User: The target is a dUTPase-like domain-containing protein, and I have a 65-residue minibinder modelled against it.
Target sequence: MYHILDVAKIVESFSCDSQLKYTQIHLGIDVCLADDEVIDVGSTKKVKTCAAVYNIPNTHYIQLEGISTNIGICSIGGVLNPDTFGYIHIYVKNTSLQSHALPKHMQLGSIFVKPFYDGCNIDYNIESP
Starting binder: SIRLIMIRLSQLALETDSPQEVVDFLRKNGITNILERNSDQQAYQKVKDFGKEFLKDNAEFIKSQ

Co-folded model of the target and the binder:
Amino acid sequence: MYHILDVAKIVESFSCDSQLKYTQIHLGIDVCLADDEVIDVGSTKKVKTCAAVYNIPNTHYIQLEGISTNIGICSIGGVLNPDTFGYIHIYVKNTSLQSHALPKHMQLGSIFVKPFYDGCNIDYNIESP
Amino acid sequence: SIRLIMIRLSQLALETDSPQEVVDFLRKNGITNILERNSDQQAYQKVKDFGKEFLKDNAEFIKSQ
Repeated sequence: MYHILDVAKIVESFSCDSQLKYTQIHLGIDVCLADDEVIDVGSTKKVKTCAAVYNIPNTHYIQLEGISTNIGICSIGGVLNPDTFGYIHIYVKNTSLQSHALPKHMQLGSIFVKPFYDGCNIDYNIESP
Repeated sequence: SIRLIMIRLSQLALETDSPQEVVDFLRKNGITNILERNSDQQAYQKVKDFGKEFLKDNAEFIKSQ
């Protein structure tokens, strides 16, 4: 049996410093760059974040929300499988005309732990609505 | 604490050549979602790859234990 507490423990145990502290009631956790990175012009780079997960309840999924900045740096969101284990990585794209050095702990987005509907208790074991 | 459990898991994965030992540790501690879509070898490798980084990131904490 999984609880929201298990998700919070995962994030608290592996998150970077105090700026990622969060209460379970919101479940939105800021994710920050783990190490200094340089993103070359026109490049997309997979970068490690300080957030890690180890035991997501099978009734939930992780939604990763990216950010967009006015200097042309964008992080790309997505959905993580429930069996995700370890540090969360995110793709960062440089859409600008110059190389950018991104400092350690720069915020790259947020993760949310969301319930999903598995469909096994309703007569619609079907694809999309 | 979960931090200590994850440290011990990481140390085990780096010390052993046995995926089964890692899988047994995961089951013993209720960390089983990784096992639902991964073979024993795949889970072992994911834990091992994680553990390399995790032990570095927690080196000061480990020394203080």
How does the starting design sit, before we edit anything?

Advisor: One caution first: the structures and the binding outcomes discussed here are all computed, and nothing has been measured. In the model, the binder faces two target loops, Tyr54 to Asn58 and Pro82 to Tyr87, plus Lys48 and Ala52 on neighbouring strands. From the binder's helix 1, Ile2 and Met6 rest against the target's Tyr54, and Met6 also meets Phe85. Around the start of helix 3, the backbones of Gly30, Thr32 and Asn33 hydrogen-bond to the target's Asn55. On helix 4, Phe50 sits against Phe85, Gly86 and Tyr87, while Glu53 and Asp57 form salt bridges with Lys48. This design is the first reference.

User: Take helix 4 first. What does V47W + E53W do?

Advisor: This design is predicted to bind worse than the reference, which stays in place. Val47 sits against the target's Phe85, and Trp47 keeps that contact and adds Tyr54. Glu53 pairs with the target's Lys48 and touches Tyr87, whereas Trp53 keeps only Tyr87. Elsewhere, the binder's Met6 loses Phe85. A likely cost is the missing charge at position 53, since tryptophan cannot form a salt bridge with lysine, but the two edits are not separated.

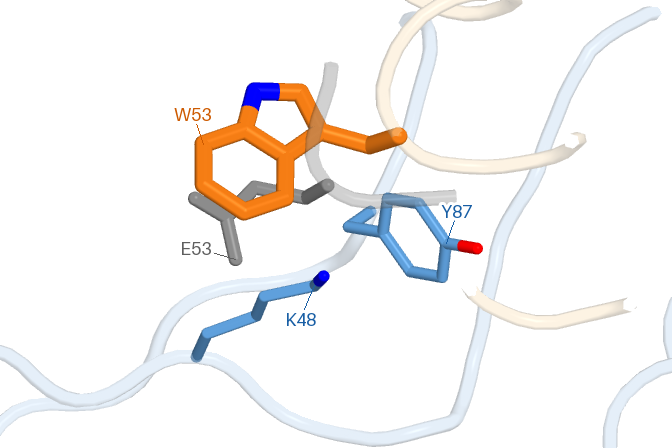
Close-up of E53W, with the old side chain in gray, the new one in orange and the target's Lys48 and Tyr87 in blue. These views use one predicted model apiece and draw its polar contacts as dashes; only those that persist from model to model count as bonds in the text.

User: Now I2Y + E53Q + F54K, one edit on helix 1 and two on helix 4?

Advisor: Predicted binding is greatly reduced, so the reference is unchanged. Tyr2 still reaches the target's Tyr54 and adds Ala8. Gln53 holds Lys48 through a hydrogen bond instead of a salt bridge. Lys54 gives up the target's Phe14, which Phe54 had covered, and only grazes Tyr87. The binder's Asp57 also loses its salt bridge with Lys48. The weaker charge pairing around Lys48 probably contributes, though three edits share the result.

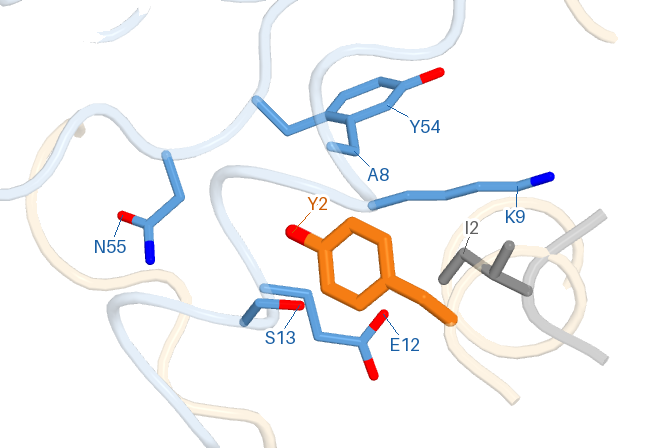
Close-up of I2Y near the target's Ala8, Lys9, Glu12, Ser13, Tyr54 and Asn55.

User: What about I31L + E36S + N38Q, around helix 3 and its flanking loops?

Advisor: This design scores below the reference and is not carried forward. Ile31, in the loop before helix 3, touches the target's Tyr54 and Asn55; Leu31 keeps only Asn55. The neighbouring Thr32 also loses its backbone hydrogen bond to Asn55. Positions 36 and 38 have only marginal contacts before the edits and nothing firmer after them. Leucine matches isoleucine in size but branches differently, which may be enough to disturb this tight spot.

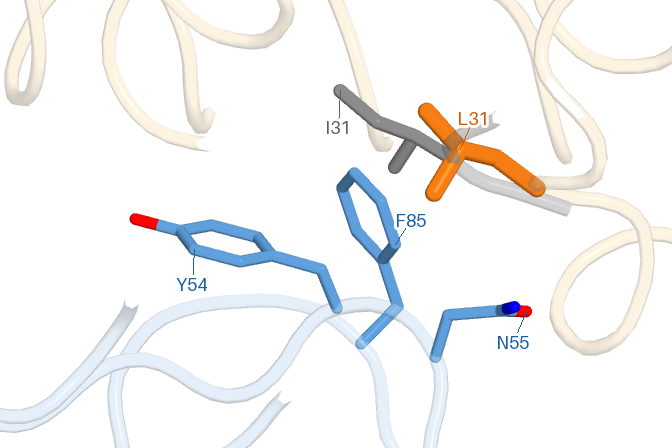
Close-up of I31L beside the target's Tyr54, Asn55 and Phe85.

User: And F50N + D57S, both on helix 4?

Advisor: The pair is expected to hurt, and the reference holds. Phe50 lies across the target's Phe85, Gly86 and Tyr87, and Asn50 no longer reaches Tyr87. Asp57 has a salt bridge with Lys48 and a hydrogen bond to Tyr87; Ser57 keeps a hydrogen bond to Lys48 and only touches Tyr87. Ile2 drops off Tyr54, although Phe54 moves onto it. The inference is that a small polar side chain is a poor substitute for an aromatic ring at position 50, with the lost charge at 57 a possible second cost.

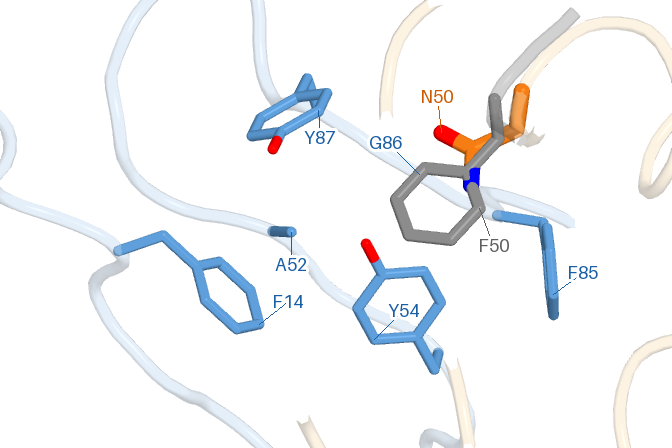
Close-up of F50N with the target's Phe14, Ala52, Tyr54, Phe85, Gly86 and Tyr87.

User: Suppose helix 4 takes E53R + F54V instead?

Advisor: This one is predicted to destabilize the complex strongly, and the reference stays. In the reference, Glu53 pairs with the target's Lys48 and Phe54 covers Phe14. The model does not place the edited binder reliably, so the new contacts cannot be read. Arginine would bring a positive charge towards a lysine, a plausible source of repulsion, but Val54 may share the blame.

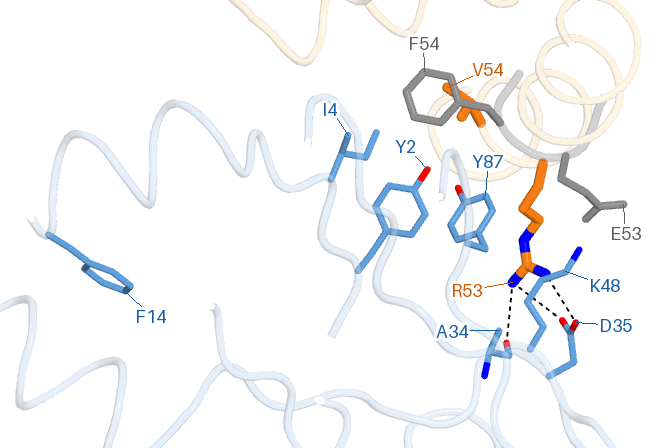
Close-up of E53R + F54V near the target's Tyr2, Ile4, Phe14, Ala34, Asp35, Lys48 and Tyr87.

User: N33I + F54I puts isoleucine on helix 3 and helix 4. How does it fare?

Advisor: It is predicted to bind far worse, so it is set aside. Asn33 makes a backbone hydrogen bond to the target's Asn55, and its side chain hydrogen-bonds to the backbone of Ile56. Ile33 loses both, though it still covers Asn55 and Ile56 and adds Pro57. Ile54 trades the target's Phe14 for Ile4 and Tyr87. Isoleucine's side chain cannot hydrogen-bond, so the added greasy contact at 33 may not repay what is lost there.

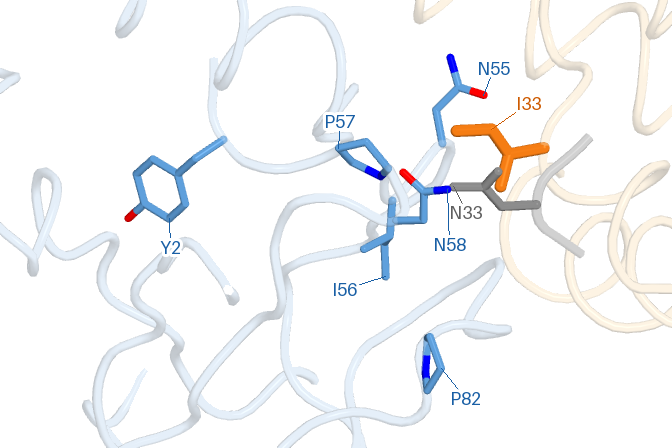
Close-up of N33I with the target's Tyr2, Asn55, Ile56, Pro57, Asn58 and Pro82.

User: What of two conservative edits, I2V + I31L?

Advisor: Predicted binding is reduced, and the reference remains. Val2 still rests on the target's Tyr54, and Leu31 still meets Tyr54 and Asn55, just as the isoleucines did. The listed contacts therefore do not explain the drop. Valine is slightly smaller than isoleucine, so a looser fit at position 2 is possible.

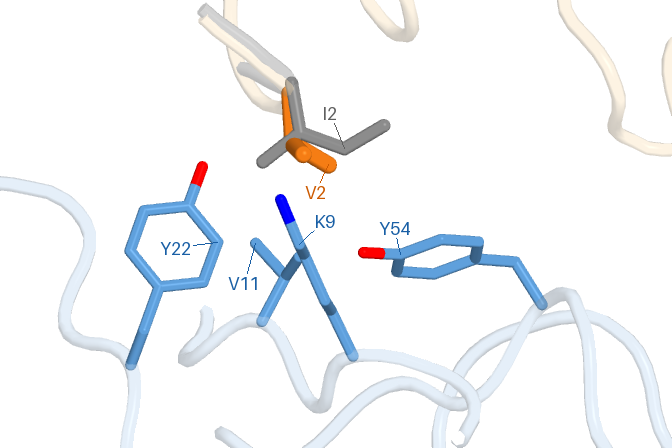
Close-up of I2V, with the old binder laid onto the new pose, beside the target's Lys9, Val11, Tyr22 and Tyr54.

User: Next is N33W + I34W + K46T, two tryptophans on helix 3 and a threonine on helix 4.

Advisor: This design scores above the reference and becomes the new reference. Trp33 keeps the backbone hydrogen bond to the target's Asn55 and covers Pro57 as well as Asn55 and Ile56, though the side-chain hydrogen bond of Asn33 is gone. Ile34 had touched only Phe85; Trp34 keeps that, packs on Asp83, hydrogen-bonds to Asp83's backbone, and its own backbone bonds to Asn55. Thr46 settles against Phe85, which Lys46 had only skimmed. Large aromatic side chains probably cover these loops better, but the three edits arrive together.

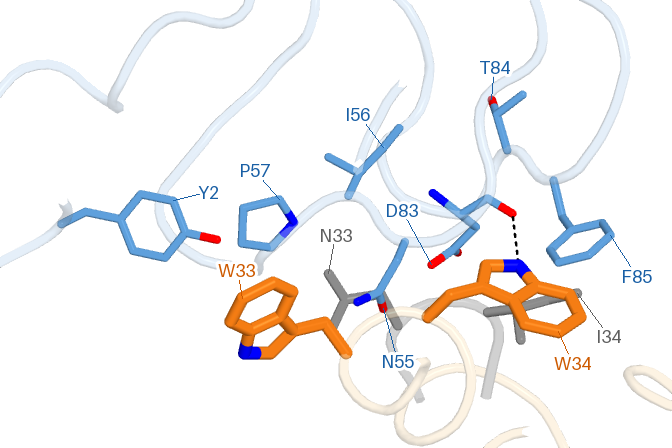
Close-up of N33W + I34W over the target's Tyr2, Asn55, Ile56, Pro57, Asp83, Thr84 and Phe85.

User: Working from that new reference, what does R37Y + N38T do at the end of helix 3?

Advisor: It is expected to help, and it becomes the reference in turn. That is surprising from the contacts alone. Arg37 had a salt bridge with the target's Asp83 and hydrogen bonds to Asn58 and to the backbones of Ile56 and Pro82. Tyr37 keeps only the packing on Pro82 and Asp83. Thr38 loses a marginal touch on Asp83. The contact list does not account for the gain; an aromatic ring may simply suit Pro82 better than a charged, flexible chain.

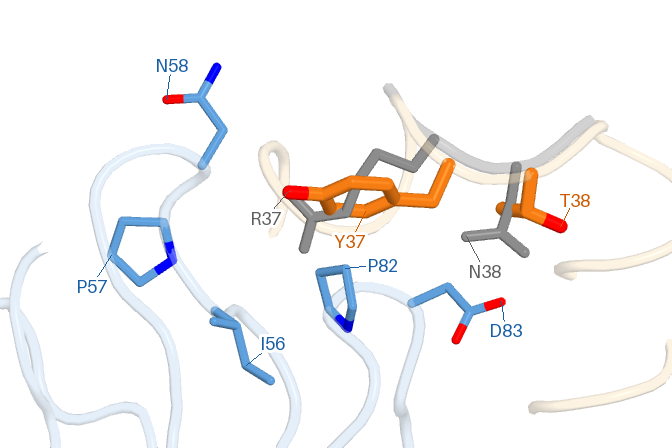
Close-up of R37Y + N38T near the target's Ile56, Pro57, Asn58, Pro82 and Asp83.

User: Then I2S + W34V, on helices 1 and 3?

Advisor: Predicted binding is much reduced, and the reference is kept. Ser2 swaps its packing on the target's Tyr54 for hydrogen bonds to Tyr54 and Glu12. Val34 still touches Phe85 but loses Asp83 entirely, both the packing and the hydrogen bond to its backbone. Both positions lose greasy bulk, which is the likely problem, although the share owed to each is unknown.

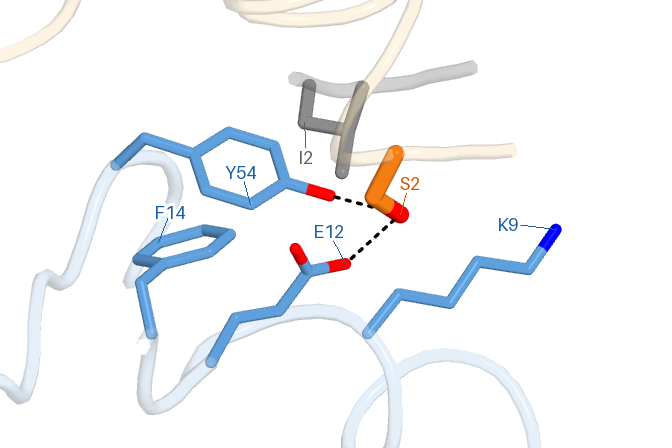
Close-up of I2S with the target's Lys9, Glu12, Phe14 and Tyr54.

User: What happens with W33Q + D57L?

Advisor: This design is predicted to bind far worse than the reference, which stays. Trp33 spans the target's Asn55, Ile56, Pro57 and Asn58; Gln33 holds only Asn58, through packing and a hydrogen bond to its backbone. Asp57 had a salt bridge with Lys48 and a hydrogen bond to Tyr87, while Leu57 merely brushes Ser18 and Tyr87. The whole pose shifts, and contacts from Gly30 and Ile31 to Asn55, and from Trp34 to Asp83's backbone, disappear. Losing an aromatic surface and a charge together could explain this, without showing which matters more.

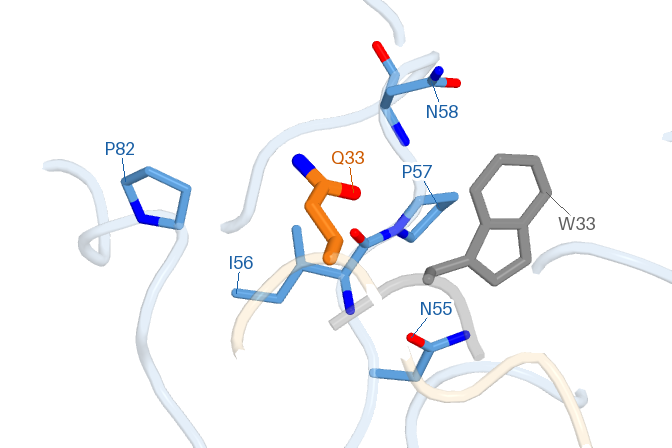
Close-up of W33Q facing the target's Asn55, Ile56, Pro57, Asn58 and Pro82.

User: How about I2S + Q11R + W34V, which adds a helix 1 edit to a pair we have seen?

Advisor: It too scores far below the reference, so nothing is carried forward. Position 11 has no lasting contact with the target as glutamine or as arginine. Ser2 and Val34 behave as before: hydrogen bonds to the target's Glu12 and Tyr54 replace packing at 2, and Asp83 is lost at 34. The smaller side chains at 2 and 34 remain the likelier cause, and Arg11 does not rescue them.

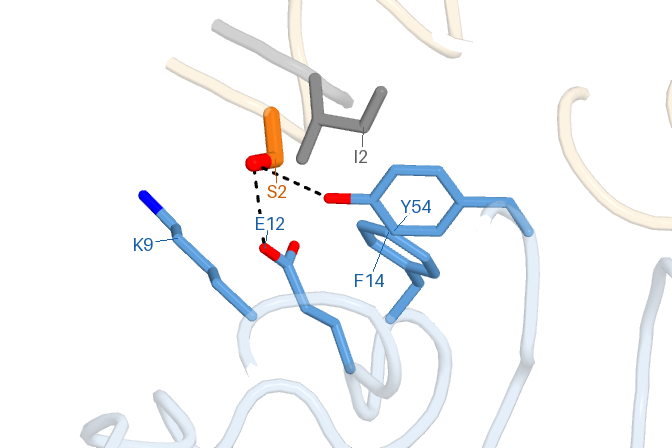
Close-up of I2S, from the design that also carries Q11R and W34V, with the target's Lys9, Glu12, Phe14 and Tyr54.

User: Consider R3F + T32N, on helix 1 and at the start of helix 3.

Advisor: The pair is predicted to destabilize the complex by a wide margin, and the reference stands. Arg3 has no steady contact with the target, while Phe3 gains one with Ile4. Asn32 keeps the backbone hydrogen bond to Asn55 that Thr32 made. On paper this is a small gain, so the contacts do not explain the large loss.

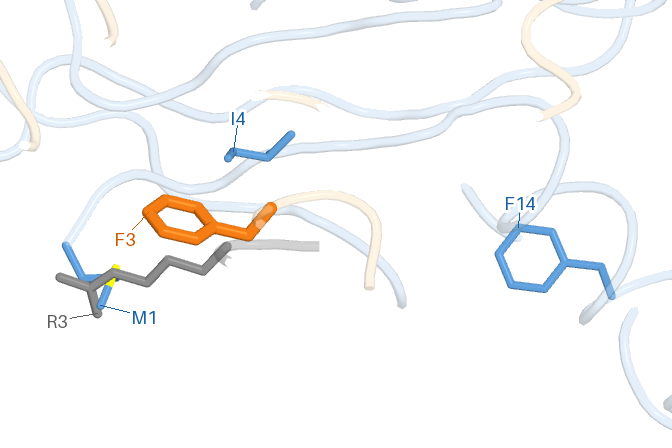
Close-up of R3F near the target's Met1, Ile4 and Phe14.

User: And L9F + Y37Q + V47F, spread over helices 1, 3 and 4?

Advisor: Predicted binding is worse, and the reference does not change. Gln37 keeps the target's Pro82 and Asp83, adds Asn58, and hydrogen-bonds to the backbones of Ile56 and Asp83. Phe47 still rests on Phe85, as Val47 did, while Phe9 loses Leu9's faint touch on it. The pose shifts, taking Met6 off Phe85 and Trp33 off Asn58. Larger rings at 9 and 47 may push the helices into a less favorable position, and the extra hydrogen bonds at 37 do not make up for it.

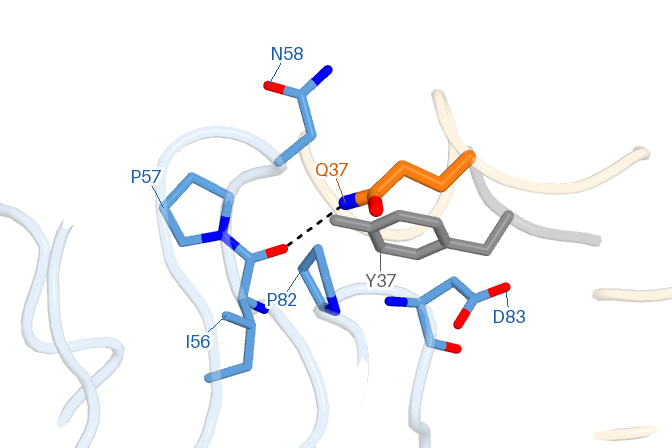
Close-up of Y37Q with the target's Ile56, Pro57, Asn58, Pro82 and Asp83.

User: What does E53D + N58P do to helix 4?

Advisor: It is expected to hurt badly, so the reference is retained. Glu53 has its salt bridge with the target's Lys48 and also touches Tyr87; Asn58 makes no steady contact. The edited complex has no trustworthy placement, so its contacts stay unknown. Proline fits poorly inside a helix, which makes N58P a natural suspect, but the shorter Asp53 cannot be cleared.

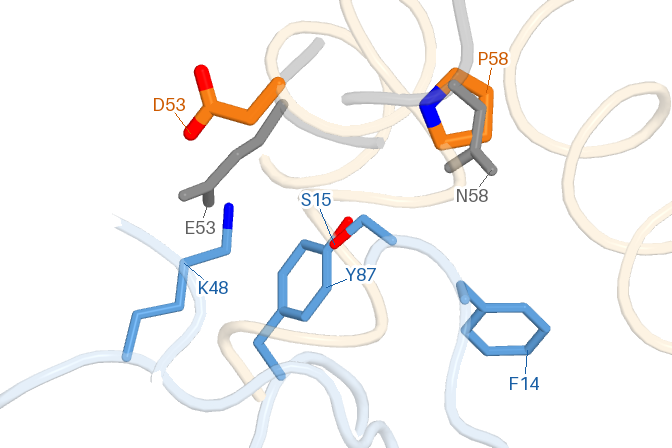
Close-up of E53D + N58P, with the variant laid onto the earlier design's pose, near the target's Phe14, Ser15, Lys48 and Tyr87.

User: Try L9I + L26F + Y37I, on helices 1, 2 and 3.

Advisor: This design is predicted to bind far worse, and the reference holds. Ile37 still covers the target's Pro82 and Asp83. Phe26 gains a firm contact with Phe85, where Leu26 had a faint one, and Ile9 loses Leu9's light touch there. The binder's Ile2 also reaches Asp6, and its Phe50 reaches Ala52. The contacts look no poorer, so they do not explain the fall; isoleucine's lack of an aromatic ring at 37 is one possible factor.

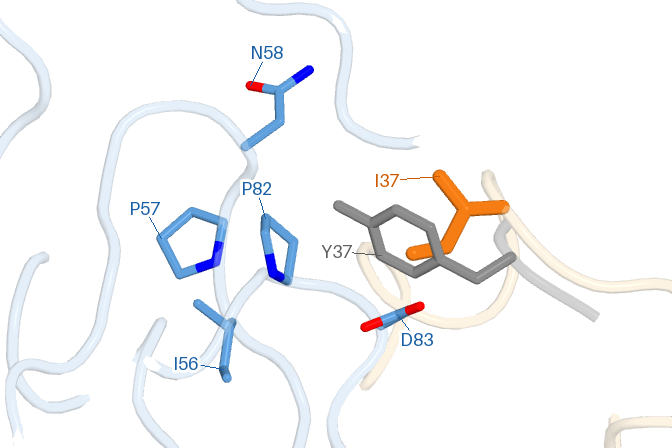
Close-up of Y37I with the target's Ile56, Pro57, Asn58, Pro82 and Asp83.

User: R3P + F50K + N58L touches both helix 1 and helix 4. What is predicted?

Advisor: Predicted binding falls sharply, leaving the reference as it was. Phe50 covers the target's Phe85, Gly86 and Tyr87, while Arg3 and Asn58 make no steady contact. The model gives no dependable pose for the edited design, so the new contacts are unknown. A charged lysine is a poor match for that aromatic patch, though Pro3 or Leu58 could also be at fault.

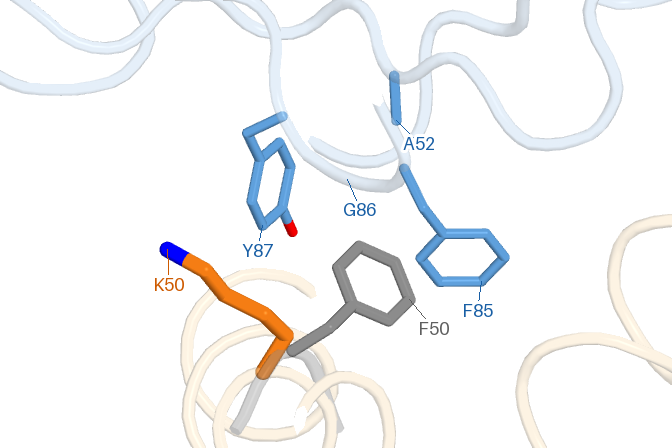
Close-up of F50K, with the variant laid onto the earlier design's pose, near the target's Ala52, Phe85, Gly86 and Tyr87.

User: What about M6L + I31R, on helix 1 and in the loop before helix 3?

Advisor: It scores far below the reference and is dropped. Leu6 keeps Met6's contacts with the target's Tyr54 and Phe85. Arg31 looks busy: it touches Tyr54, Asn55 and Phe85 and hydrogen-bonds to the backbones of Tyr54, Asp83 and Thr84. Yet Thr32 and Trp33 lose their backbone hydrogen bonds to Asn55, and Trp33 no longer packs on it. The long, charged arginine probably displaces its neighbours, costing more than its new bonds return.

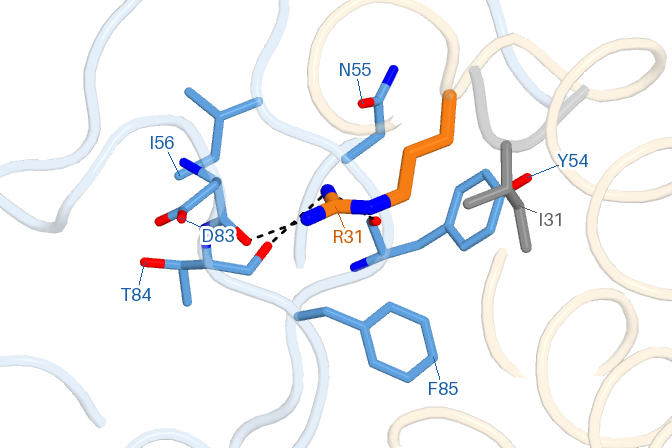
Close-up of I31R among the target's Tyr54, Asn55, Ile56, Asp83, Thr84 and Phe85.

User: And L9F + F50I?

Advisor: The pair is predicted to bind far worse, and the reference stays. Ile50 keeps the target's Phe85 and Gly86 but loses Tyr87. Phe9 gives up Leu9's slight touch on Phe85. Ile2 also comes away from Tyr54, and Thr46 from Phe85. Isoleucine is greasy but has no aromatic ring, which may be what position 50 misses, with Phe9 a possible contributor.

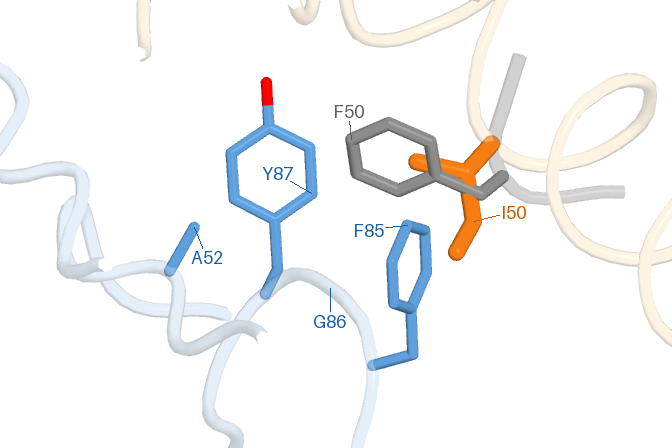
Close-up of F50I with the target's Ala52, Phe85, Gly86 and Tyr87.

User: Those are all the trials. Which design is best, and how does it compare with the start?

Advisor: The best is the reference set by R37Y + N38T, which also carries N33W + I34W + K46T. It is predicted to bind far better than the starting design, with a confidently modelled interface.
Final design: SIRLIMIRLSQLALETDSPQEVVDFLRKNGITWWLEYTSDQQAYQTVKDFGKEFLKDNAEFIKSQ

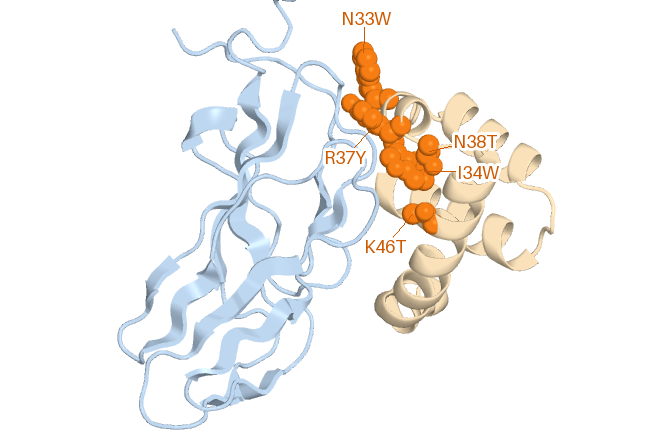
The whole final complex, with the target in pale blue, the binder in pale orange and the side chains that differ from the start as orange spheres.

User: So what does this target want from a binder?

Advisor: The predictions favor broad aromatic cover on helix 3, over the target's two loops. Trp33 lies along Asn55 to Asn58, Trp34 meets Asp83 and Phe85, and Tyr37 rests on Pro82 and Asp83. Every design that replaces one of these three scores lower, though always with other edits alongside. At 37, extra hydrogen bonds are no guarantee: arginine and glutamine both make more of them than tyrosine, in designs that score lower.

On helix 4, position 50 appears to want phenylalanine against Phe85, Gly86 and Tyr87, since the designs with asparagine, lysine or isoleucine there all do worse. Positions 53 and 57 favor Glu and Asp, which pair with the target's Lys48. Neutral replacements at either site, and arginine at 53, all come with losses; so does Asp53, but beside a helix proline that may be the real culprit.

Positions 2 and 31 favor isoleucine, against Tyr54 and, for Ile31, Asn55 as well. Even close relatives there belong to weaker designs. The backbone hydrogen bonds from positions 30 to 33 to Asn55 also look worth protecting.

What the predictions advise against is polar or charged side chains at the greasy positions 2, 31 and 50, loss of negative charge near Lys48, and proline within helix 4. Because every trial combines edits, these are leanings rather than proven single-residue effects, and a longer contact list alone does not promise a better predicted binder.